# Nanobody design against a gammaproteobacterial esterase

Target esterase: MKFSILISILFSSLSFAGEVYDKFPEQIEANEKYVFYSHGFIVEGTNPTPKNERWGVYEFPAIKKSLADSQYNLIAYHRPKGTDPFVHAKSLASDVRKLLKKGVAANHITIIGFSRGAFITSLTSHYLEETPVNTVLLAGCGRIVSNKYSDIKINGDFLSIYETTDGAATCEILRNRSPKLTSFDEISITTGEEHGAFYRPITEWVVPLKKWVVEKSS

Starting nanobody, numbered sequentially rather than by an antibody scheme: EVQLVESGGGLVQPGGSLRLSCAASGRTDEIFEDGWFRQAPGQEREFVALIGAQTGRTDYSDSAKGRFTISRDNAKNTVYLQMNSLKPEDTGVYFCAARVWPDGPFDYWGQGTQVTVSS

Computed backbone of the complex, before any changes:
């Protein structure tokens, strides 16, 4: 009666950490880490590599490949055209709560968003006030987040990355209005590419982002 | 929401000049970028010029380069299009527009102002 031990050894030799999902995973492992990435506005639709006349191709598949890591599972939905950001953010918050309910620790969950995806991510953090997770905004503090929706507050551990020539700059306004922040970190990068710096997985933002995610997930 | 109102259109002779204005009101603090577009009868609306609300970075269509200048007065929430060396093919309705997402559509449009270039 030793056959169940062999099955357990074979099952335990299979690792599913480091997977990339385009929908919520069917199997959740409580001891694993999960990272959500929400893409920018132009990617909404069916084309994963749309071209902007100013900033060139948004390389969504390459970004997913670069963000993929053996230390966590990446979840990156491709939003359809016309996605309501409030509806999507509530759905994303619900997905995070499913992870928490399955026993995933709050600091093992990170939500990342770029531009319109950063707006969605800021809403998601706002909706998760009761059990905050790690939050990263890329070019996230444009006028929509800073001015129009000034009631949005970020919770937990937070990282902002912005490009110094972009129209979206520091997230200090979120720091000043968010009483449930555990930490606030911010990095500026200088590439001259404006908003387009985040269309591609360049080392200037990808390397420090992945380092921060691993650190906050410890 | 944002309301945009153009003014300054009119009749001008070839080689002449006009200055268009676009006054913005309402929640103008959400605007990322302003633009000018134009439409001749029976044609699709075409891009003329862009200006960044914060950066002041400009961009022009090939037909506008060297003749037209877009500018912004942040204190007045007003965008201008200085049009010099006007040609009959510049005739059309000129629209100002504003967007809040840099890689999204223009969300707000004015009702337009007529520019007519003829002798």
């Amino acid at each position: 009666m030793k056959f169940s031990i062999l099955i357990s050894i074979l099952f335990s030799s299979l690792s599913f950490a480091g997977e990339v999902y385009d929908k919520f995973p069917e199997q959740i492992e409580a001891n694993e880490k999960y990272v959500f990435y929400s893409h920018g506005f132009i990617v909404e639709g069916t084309n994963p590599t749309p071209k902007n006349e100013r900033w060139g191709v948004y390389e969504f598949p390459a970004i997913k490949k670069s963000l993929a890591d053996s230390q966590y599972n990446l979840i990156a939905y491709h939003r359809p055209k016309g996605t309501d950001p409030f509806v999507h953010a509530k759905s994303l918050a619900s997905d995070v709560r499913k992870l928490l309910k399955k026993g995933v620790a709050a600091n093992h969950i990170t939500i990342i968003g770029f531009s319109r995806g950063a707006f969605i991510t800021s809403l998601t953090s706002h909706y998760l006030e009761e059990t905050p997770v790690n939050t990263v905004l890329l070019a996230g503090c444009g006028r929509i987040v800073s001015n129009k929706y000034s009631d949005i507050k970020i919770n937990g551990d937070f990282l902002s990355i912005y490009e110094t020539t972009d129209g979206a700059a520091t997230c200090e306004i979120l720091r000043n209005r968010s009483p449930k922040l555990t930490s606030f970190d911010e990095i500026s990068i200088t590439t001259g590419e404006e908003h387009g710096a985040f269309y591609r997985p360049i080392t200037e933002w990808v390397v420090p982002l992945k380092k921060w995610v691993v650190e906050k997930s410890s | 929401e944002v309301q945009l109102v153009e003014s300054g259109g009119g009749l001008v002779q070839p080689g002449g000049s006009l200055r268009l204005s676009c006054a913005a009101s309402g929640r103008t603090d959400e605007i990322f970028e302003d633009g000018w577009f134009r439409q001749a009868p029976g044609q699709e609306r075409e891009f003329v010029a862009l200006i960044g609300a914060q950066t002041g970075r400009t961009d022009y269509s090939d037909s506008a380069k060297g003749r037209f200048t877009i500018s912004r007065d942040n204190a007045k929430n007003t965008v201008y299009l200085q049009m010099n060396s006007l040609k009959p093919e510049d005739t059309g309705v000129y629209f100002c527009a504003a967007r809040v997402w840099p890689d999204g559509p223009f969300d707000y449009w004015g009702q337009g102002t007529q520019v007519t270039v003829s002798s």

All structures and binding outcomes here were computed, and none was tested by experiment.

## 1. F32W and G104L

F32W and G104L greatly loosened the binder's predicted grip and were dropped. Phe32 in CDR1 had rested against target Gly167, while Gly104 in CDR3 had only grazed target Phe41. The new design had no reliable placement on the target. Either larger side chain may have crowded the interface.

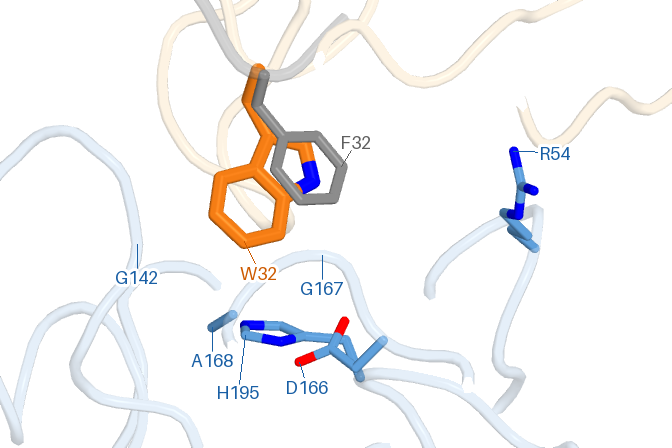
F32W near target Asp166, Gly167 and His195, with the old side chain gray, the new one orange and target residues blue. These views use one predicted model apiece and draw its polar contacts as dashes; some don't hold up in repeat predictions, and the text doesn't count them.

## 2. V100I and G104F

With V100I and G104F, expected binding was far weaker than the starting design's, so neither was kept. Val100 in CDR3 had packed against target Ile144, but the variant's binding position was uncertain. Both designs with a bulky residue at 104 had now suffered, hinting at limited room beside target Phe41, although each carried a second change.

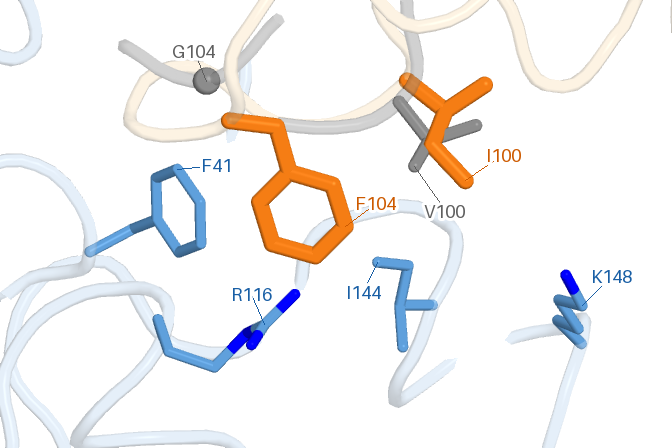
V100I and G104F near target Phe41, Arg116 and Ile144.

## 3. I31A and F32Y

Modelling I31A and F32Y suggested better binding, and this became the best design so far. In CDR1, Ala31 preserved Ile31's backbone hydrogen bond to target Arg143. Tyr32 still lay against target Gly167 and added hydrogen bonds to that residue's backbone and to target Asp166. Its hydroxyl plausibly suited this polar loop, though Ala31 may also have contributed.

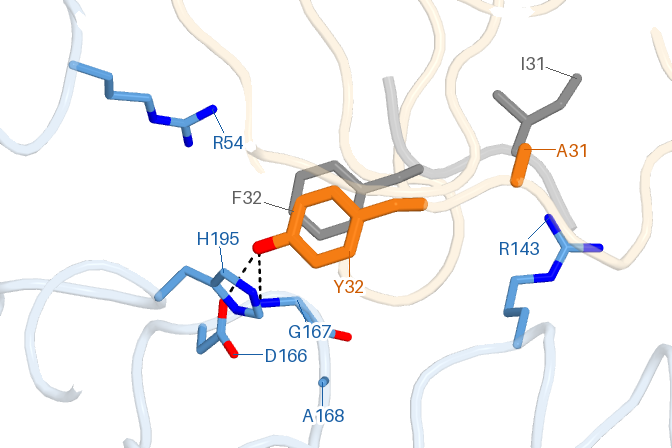
I31A and F32Y near target Arg143, Asp166 and Gly167.

## 4. T55I and G104T

Carrying T55I and G104T, the binder formed a weaker predicted interaction than the best design so far, and both were discarded. Ile55 in CDR2 touched target Gly167 just as threonine had. Thr104 packed against target Phe41, and binder Asp29 gained a backbone hydrogen bond to target Asn147. However, binder Trp101 lost its packing on target Phe41, as did binder Asp103 on target Tyr199. The added side chain at 104 may have displaced its CDR3 neighbours.

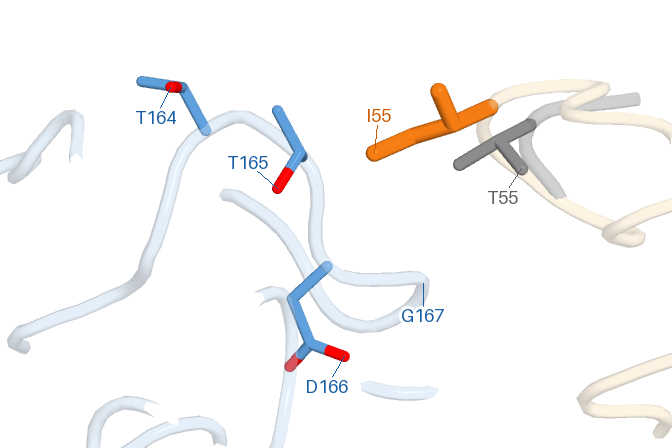
T55I near target Thr165, Asp166 and Gly167.

## 5. Y32H

In a word, the prediction for Y32H was worse, so Tyr32 stayed. His32 kept the packing against target Gly167 but made neither of tyrosine's hydrogen bonds, probably because its shorter side chain could not reach. Binder Arg57 also came close to the like charge of target Arg54. This single change supported a role for tyrosine's hydroxyl.

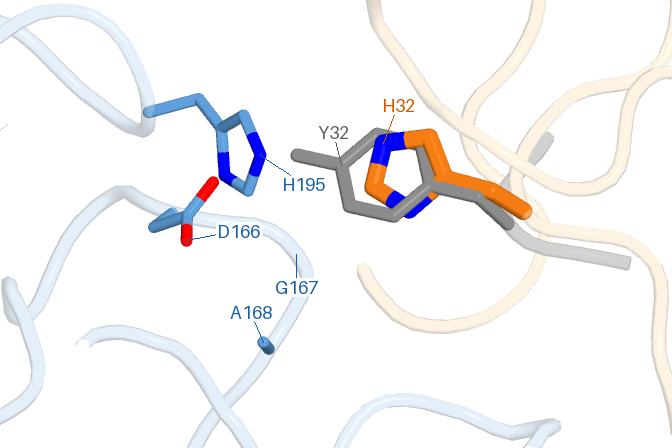
Y32H near target Asp166, Gly167 and His195.

## 6. D29E and E30D

D29E and E30D tightened the modelled grip, giving a new best design so far. Asp29 had made a backbone hydrogen bond to target Arg143 and touched target Asn147, whereas Glu29 lay against target Lys148. Asp30 retained Glu30's packing on target Ile144 and Lys148 and its salt bridge to the lysine. Acidic CDR1 residues suited this basic helix both before and after, so the contacts did not clearly explain the gain.

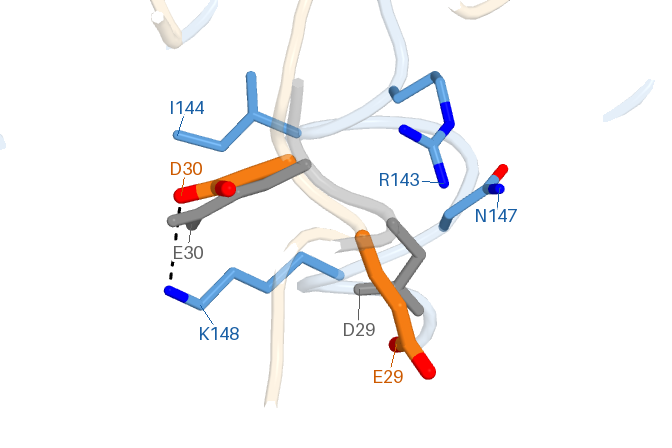
D29E and E30D near target Arg143, Ile144, Asn147 and Lys148.

## 7. A31W and R57H

For A31W and R57H, expected binding fell far below that of the best design so far, and the pair was rejected. His57 in CDR2 hydrogen-bonded to target Glu194, where Arg57 had lacked a lasting contact in the parent design. Trp31, however, lost alanine's backbone bond to target Arg143.

Binder Thr28 also lost its backbone bond to that arginine, binder Asp30 left target Ile144, and binder Tyr32 lost its bond to target Gly167. New contacts appeared around target Glu53 and Trp55, suggesting that the binder had shifted, perhaps to accommodate the large indole.

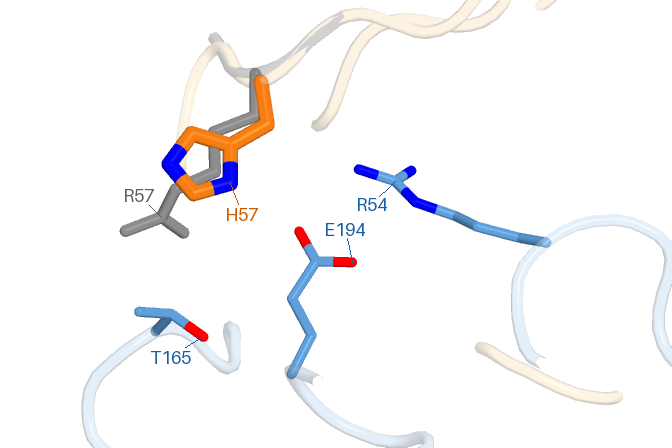
R57H near target Arg54, Thr165 and Glu194, with the old binder laid onto the new pose.

## 8. W101F

Modelling W101F suggested much poorer binding, and it was not kept. Trp101 in CDR3 had packed against target Phe41, Ser115, Arg116, Phe119 and Ile144. With phenylalanine, no dependable bound structure emerged. The smaller ring probably could not span this pocket.

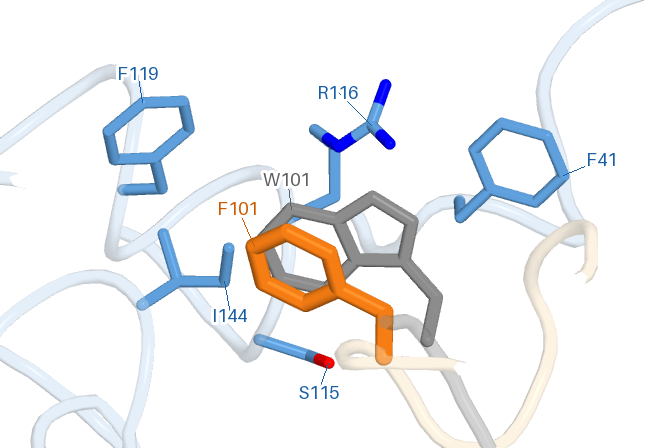
W101F among target Phe41, Ser115, Arg116, Phe119 and Ile144.

## 9. V100Q

Carrying V100Q, the binder had a weaker predicted interaction than the best design so far, so valine was retained. Gln100 still touched target Ile144, but binder Ala31 and Ala53 lost their contacts with target Arg143, and binder Thr55 left target Gly167. A longer, polar side chain may have sat poorly against the hydrophobic isoleucine and nudged the other loops away.

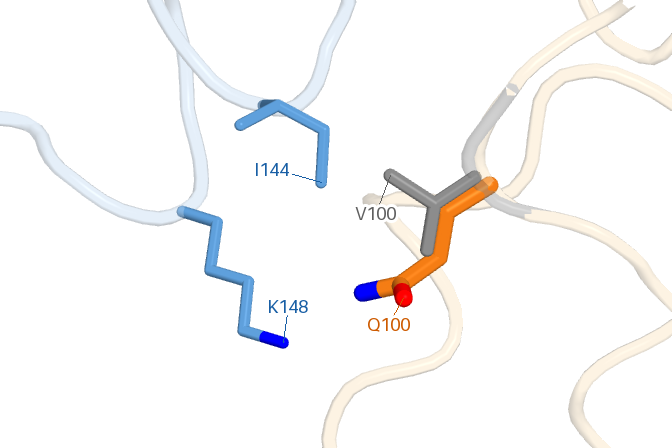
V100Q near target Ile144 and Lys148.

## 10. E29M and Y32T

The computed outcome for E29M and Y32T was much worse, and neither went forward. Met29 gave up glutamate's contact with target Lys148 and only brushed target Arg143 and Asn147. Thr32 lost all of tyrosine's contacts with target Asp166 and Gly167, presumably being too short. Packing by binder Ala53, Thr55 and Asp103 also fell away. The cost could not be divided between the two changes.

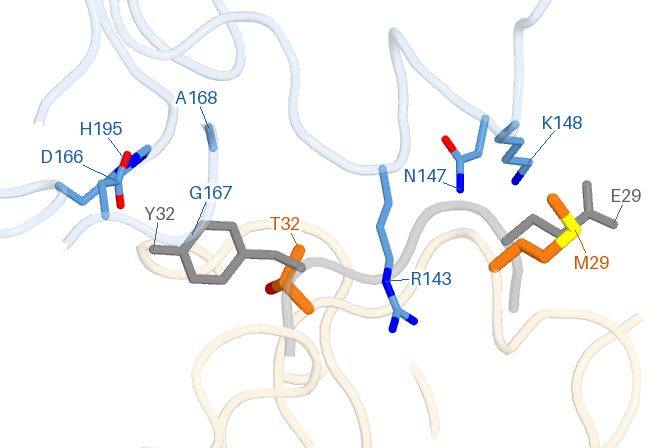
E29M and Y32T near target Arg143, Lys148, Asp166 and Gly167.

## 11. R57I and W101Q

R57I and W101Q sharply loosened the predicted grip and were set aside. Unlike the unengaged Arg57, Ile57 made a backbone hydrogen bond to target Arg54 and packed on target Thr165. Gln101 replaced tryptophan's broad packing with a hydrogen bond to target Arg116. Binder Thr28 and Asp30 lost contacts along the target helix bearing Arg143 and Lys148, while binder framework residue Phe47 met target Glu53. Without the indole as an anchor, the binder may have slid.

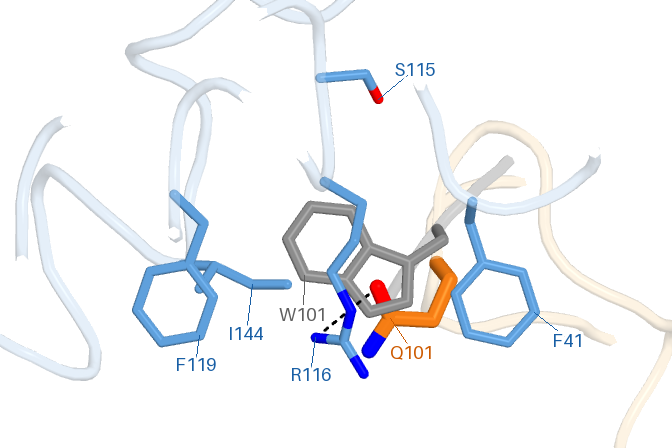
W101Q among target Phe41, Ser115, Arg116, Phe119 and Ile144.

## 12. P102R

For P102R, expected binding was far weaker than that of the best design so far, and proline stayed. Pro102 in CDR3 had nestled against target Trp55 and His195, whereas the arginine variant could not be placed with confidence. A compact, rigid residue probably suited these rings better than a long, charged one, and may also have shaped the loop.

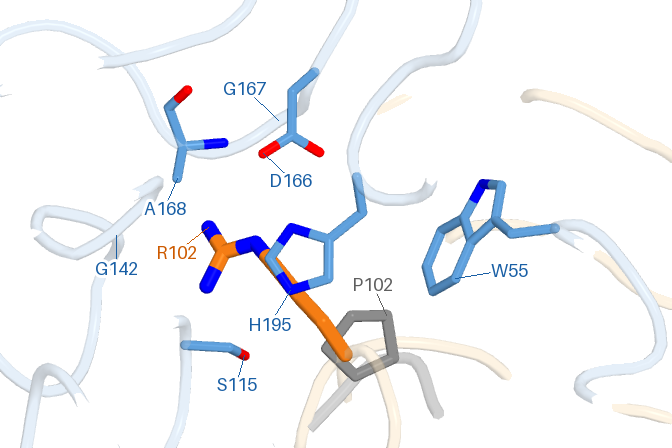
P102R near target Trp55, Ser115 and His195.

## 13. D30Y and A53R

Modelling D30Y and A53R suggested poorer binding, so both were dropped. Tyr30 packed on target Arg143, Asn147 and Lys148 but gave up aspartate's salt bridge and its contact with target Ile144. Arg53 in CDR2 lost alanine's packing on target Arg143, possibly through charge repulsion. The backbone bonds from binder Thr28 and Ala31 to that arginine disappeared too. Both changes made the binder less acidic or more basic beside a positively charged helix.

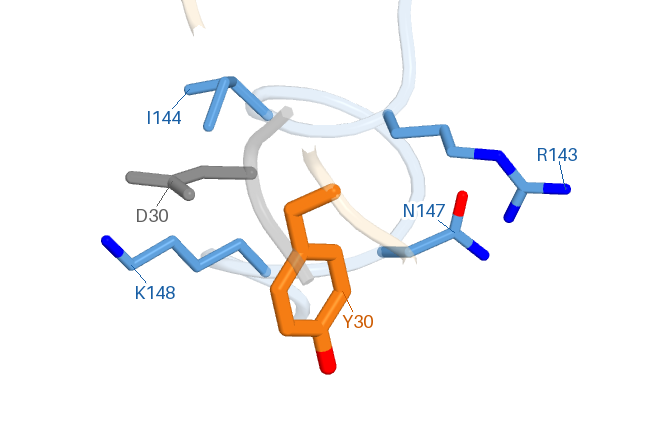
D30Y near target Arg143, Ile144, Asn147 and Lys148.

## 14. G52I

Carrying G52I, the binder formed a stronger predicted interaction and became the best design so far. Gly52 in CDR2 had made no lasting contact, and Ile52 only skimmed target Gly167 and Glu194. Binder Thr55 lost its packing on target Gly167, and binder Arg57 approached the like charge of target Arg54. These contacts did not explain the gain, though isoleucine may have filled a gap or steadied the loop.

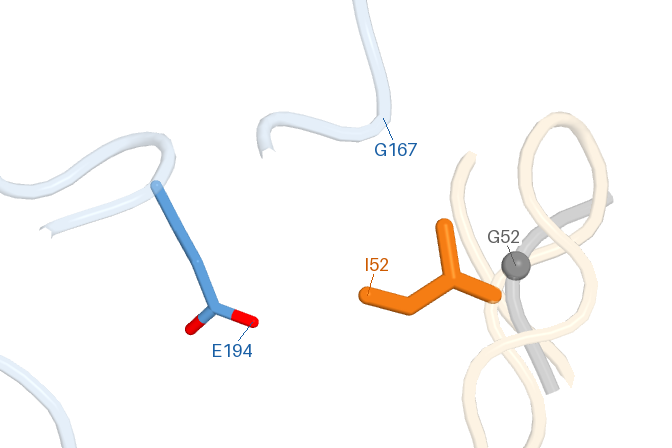
G52I near target Gly167 and Glu194.

## 15. D103M

In brief, the prediction for D103M was much worse, and it was discarded. Asp103 in CDR3 had packed on target Ile42 and Tyr199 and hydrogen-bonded to the tyrosine. With methionine, the binder had no trustworthy placement. Despite the hydrophobic neighbours, this spot appeared to favor a short side chain that was a good hydrogen-bond acceptor.

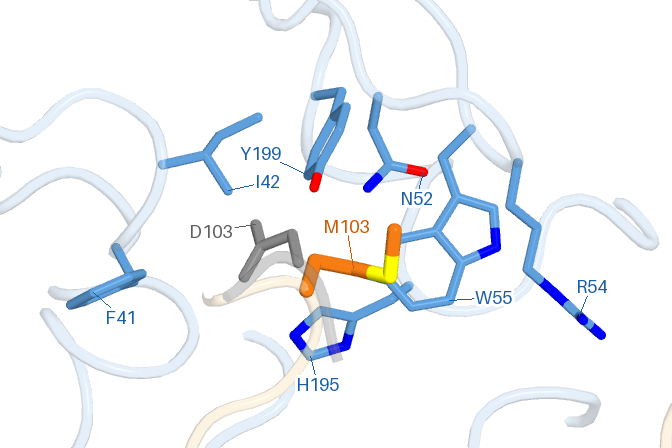
D103M near target Ile42, His195 and Tyr199.

## 16. W101H

W101H greatly loosened the modelled grip and was not adopted. Tryptophan's contacts across the target pocket lined by Phe41, Phe119 and Ile144 gave way to an uncertain binding position. Like phenylalanine, histidine offered a ring but probably too little surface to fill the space.

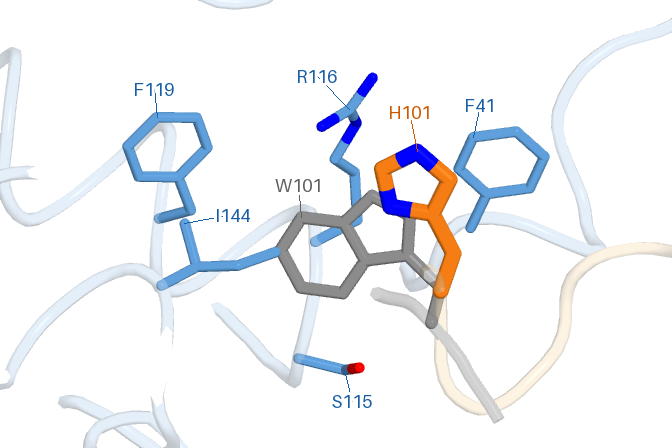
W101H among target Phe41, Ser115, Arg116, Phe119 and Ile144.

## Final design and what the target favors

The best design overall came from design 14 and combined D29E, E30D, I31A, F32Y and G52I. Its interface was modelled with confidence, and its predicted binding was far better than the starting design's.

Final nanobody: EVQLVESGGGLVQPGGSLRLSCAASGRTEDAYEDGWFRQAPGQEREFVALIIAQTGRTDYSDSAKGRFTISRDNAKNTVYLQMNSLKPEDTGVYFCAARVWPDGPFDYWGQGTQVTVSS

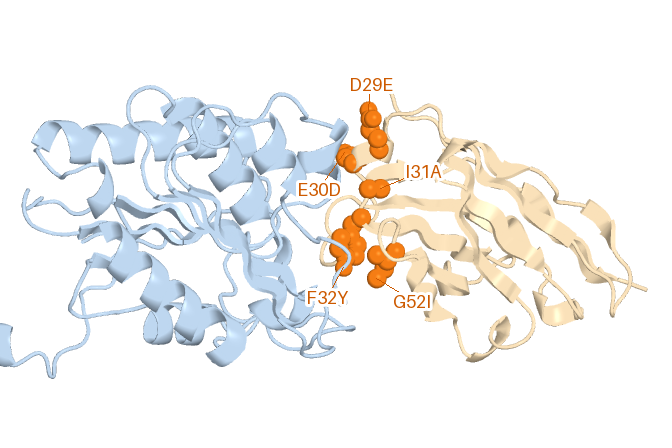
The whole final complex, with the target pale blue, the binder pale orange and side chains that differ from the start as orange spheres.

In CDR3, the predictions favored tryptophan at 101, filling the pocket formed by target Phe41, Ser115, Arg116, Phe119 and Ile144. Around it, they favored a small hydrophobic valine at 100 against target Ile144, proline at 102 against target Trp55 and His195, and aspartate at 103 bonded to target Tyr199. Glycine remained preferable at 104, although its replacements were only tried alongside other changes.

In CDR1, they favored acidic residues at 29 and 30 facing target Lys148, a small residue at 31 preserving the backbone bond to target Arg143, and tyrosine at 32 reaching target Asp166 and Gly167. Binder Glu33 and Arg57 formed salt bridges with target Arg54 and Glu194, respectively, but their value was never isolated. Isoleucine was favored at 52 in CDR2 for unclear reasons.

The predictions argued against shrinking the side chain at 101, losing the hydrogen bonds at 32 or 103, and putting long side chains at 100 or 102. More tentatively, they disfavored bulk at 31 or 104 and added positive charge near target Arg143.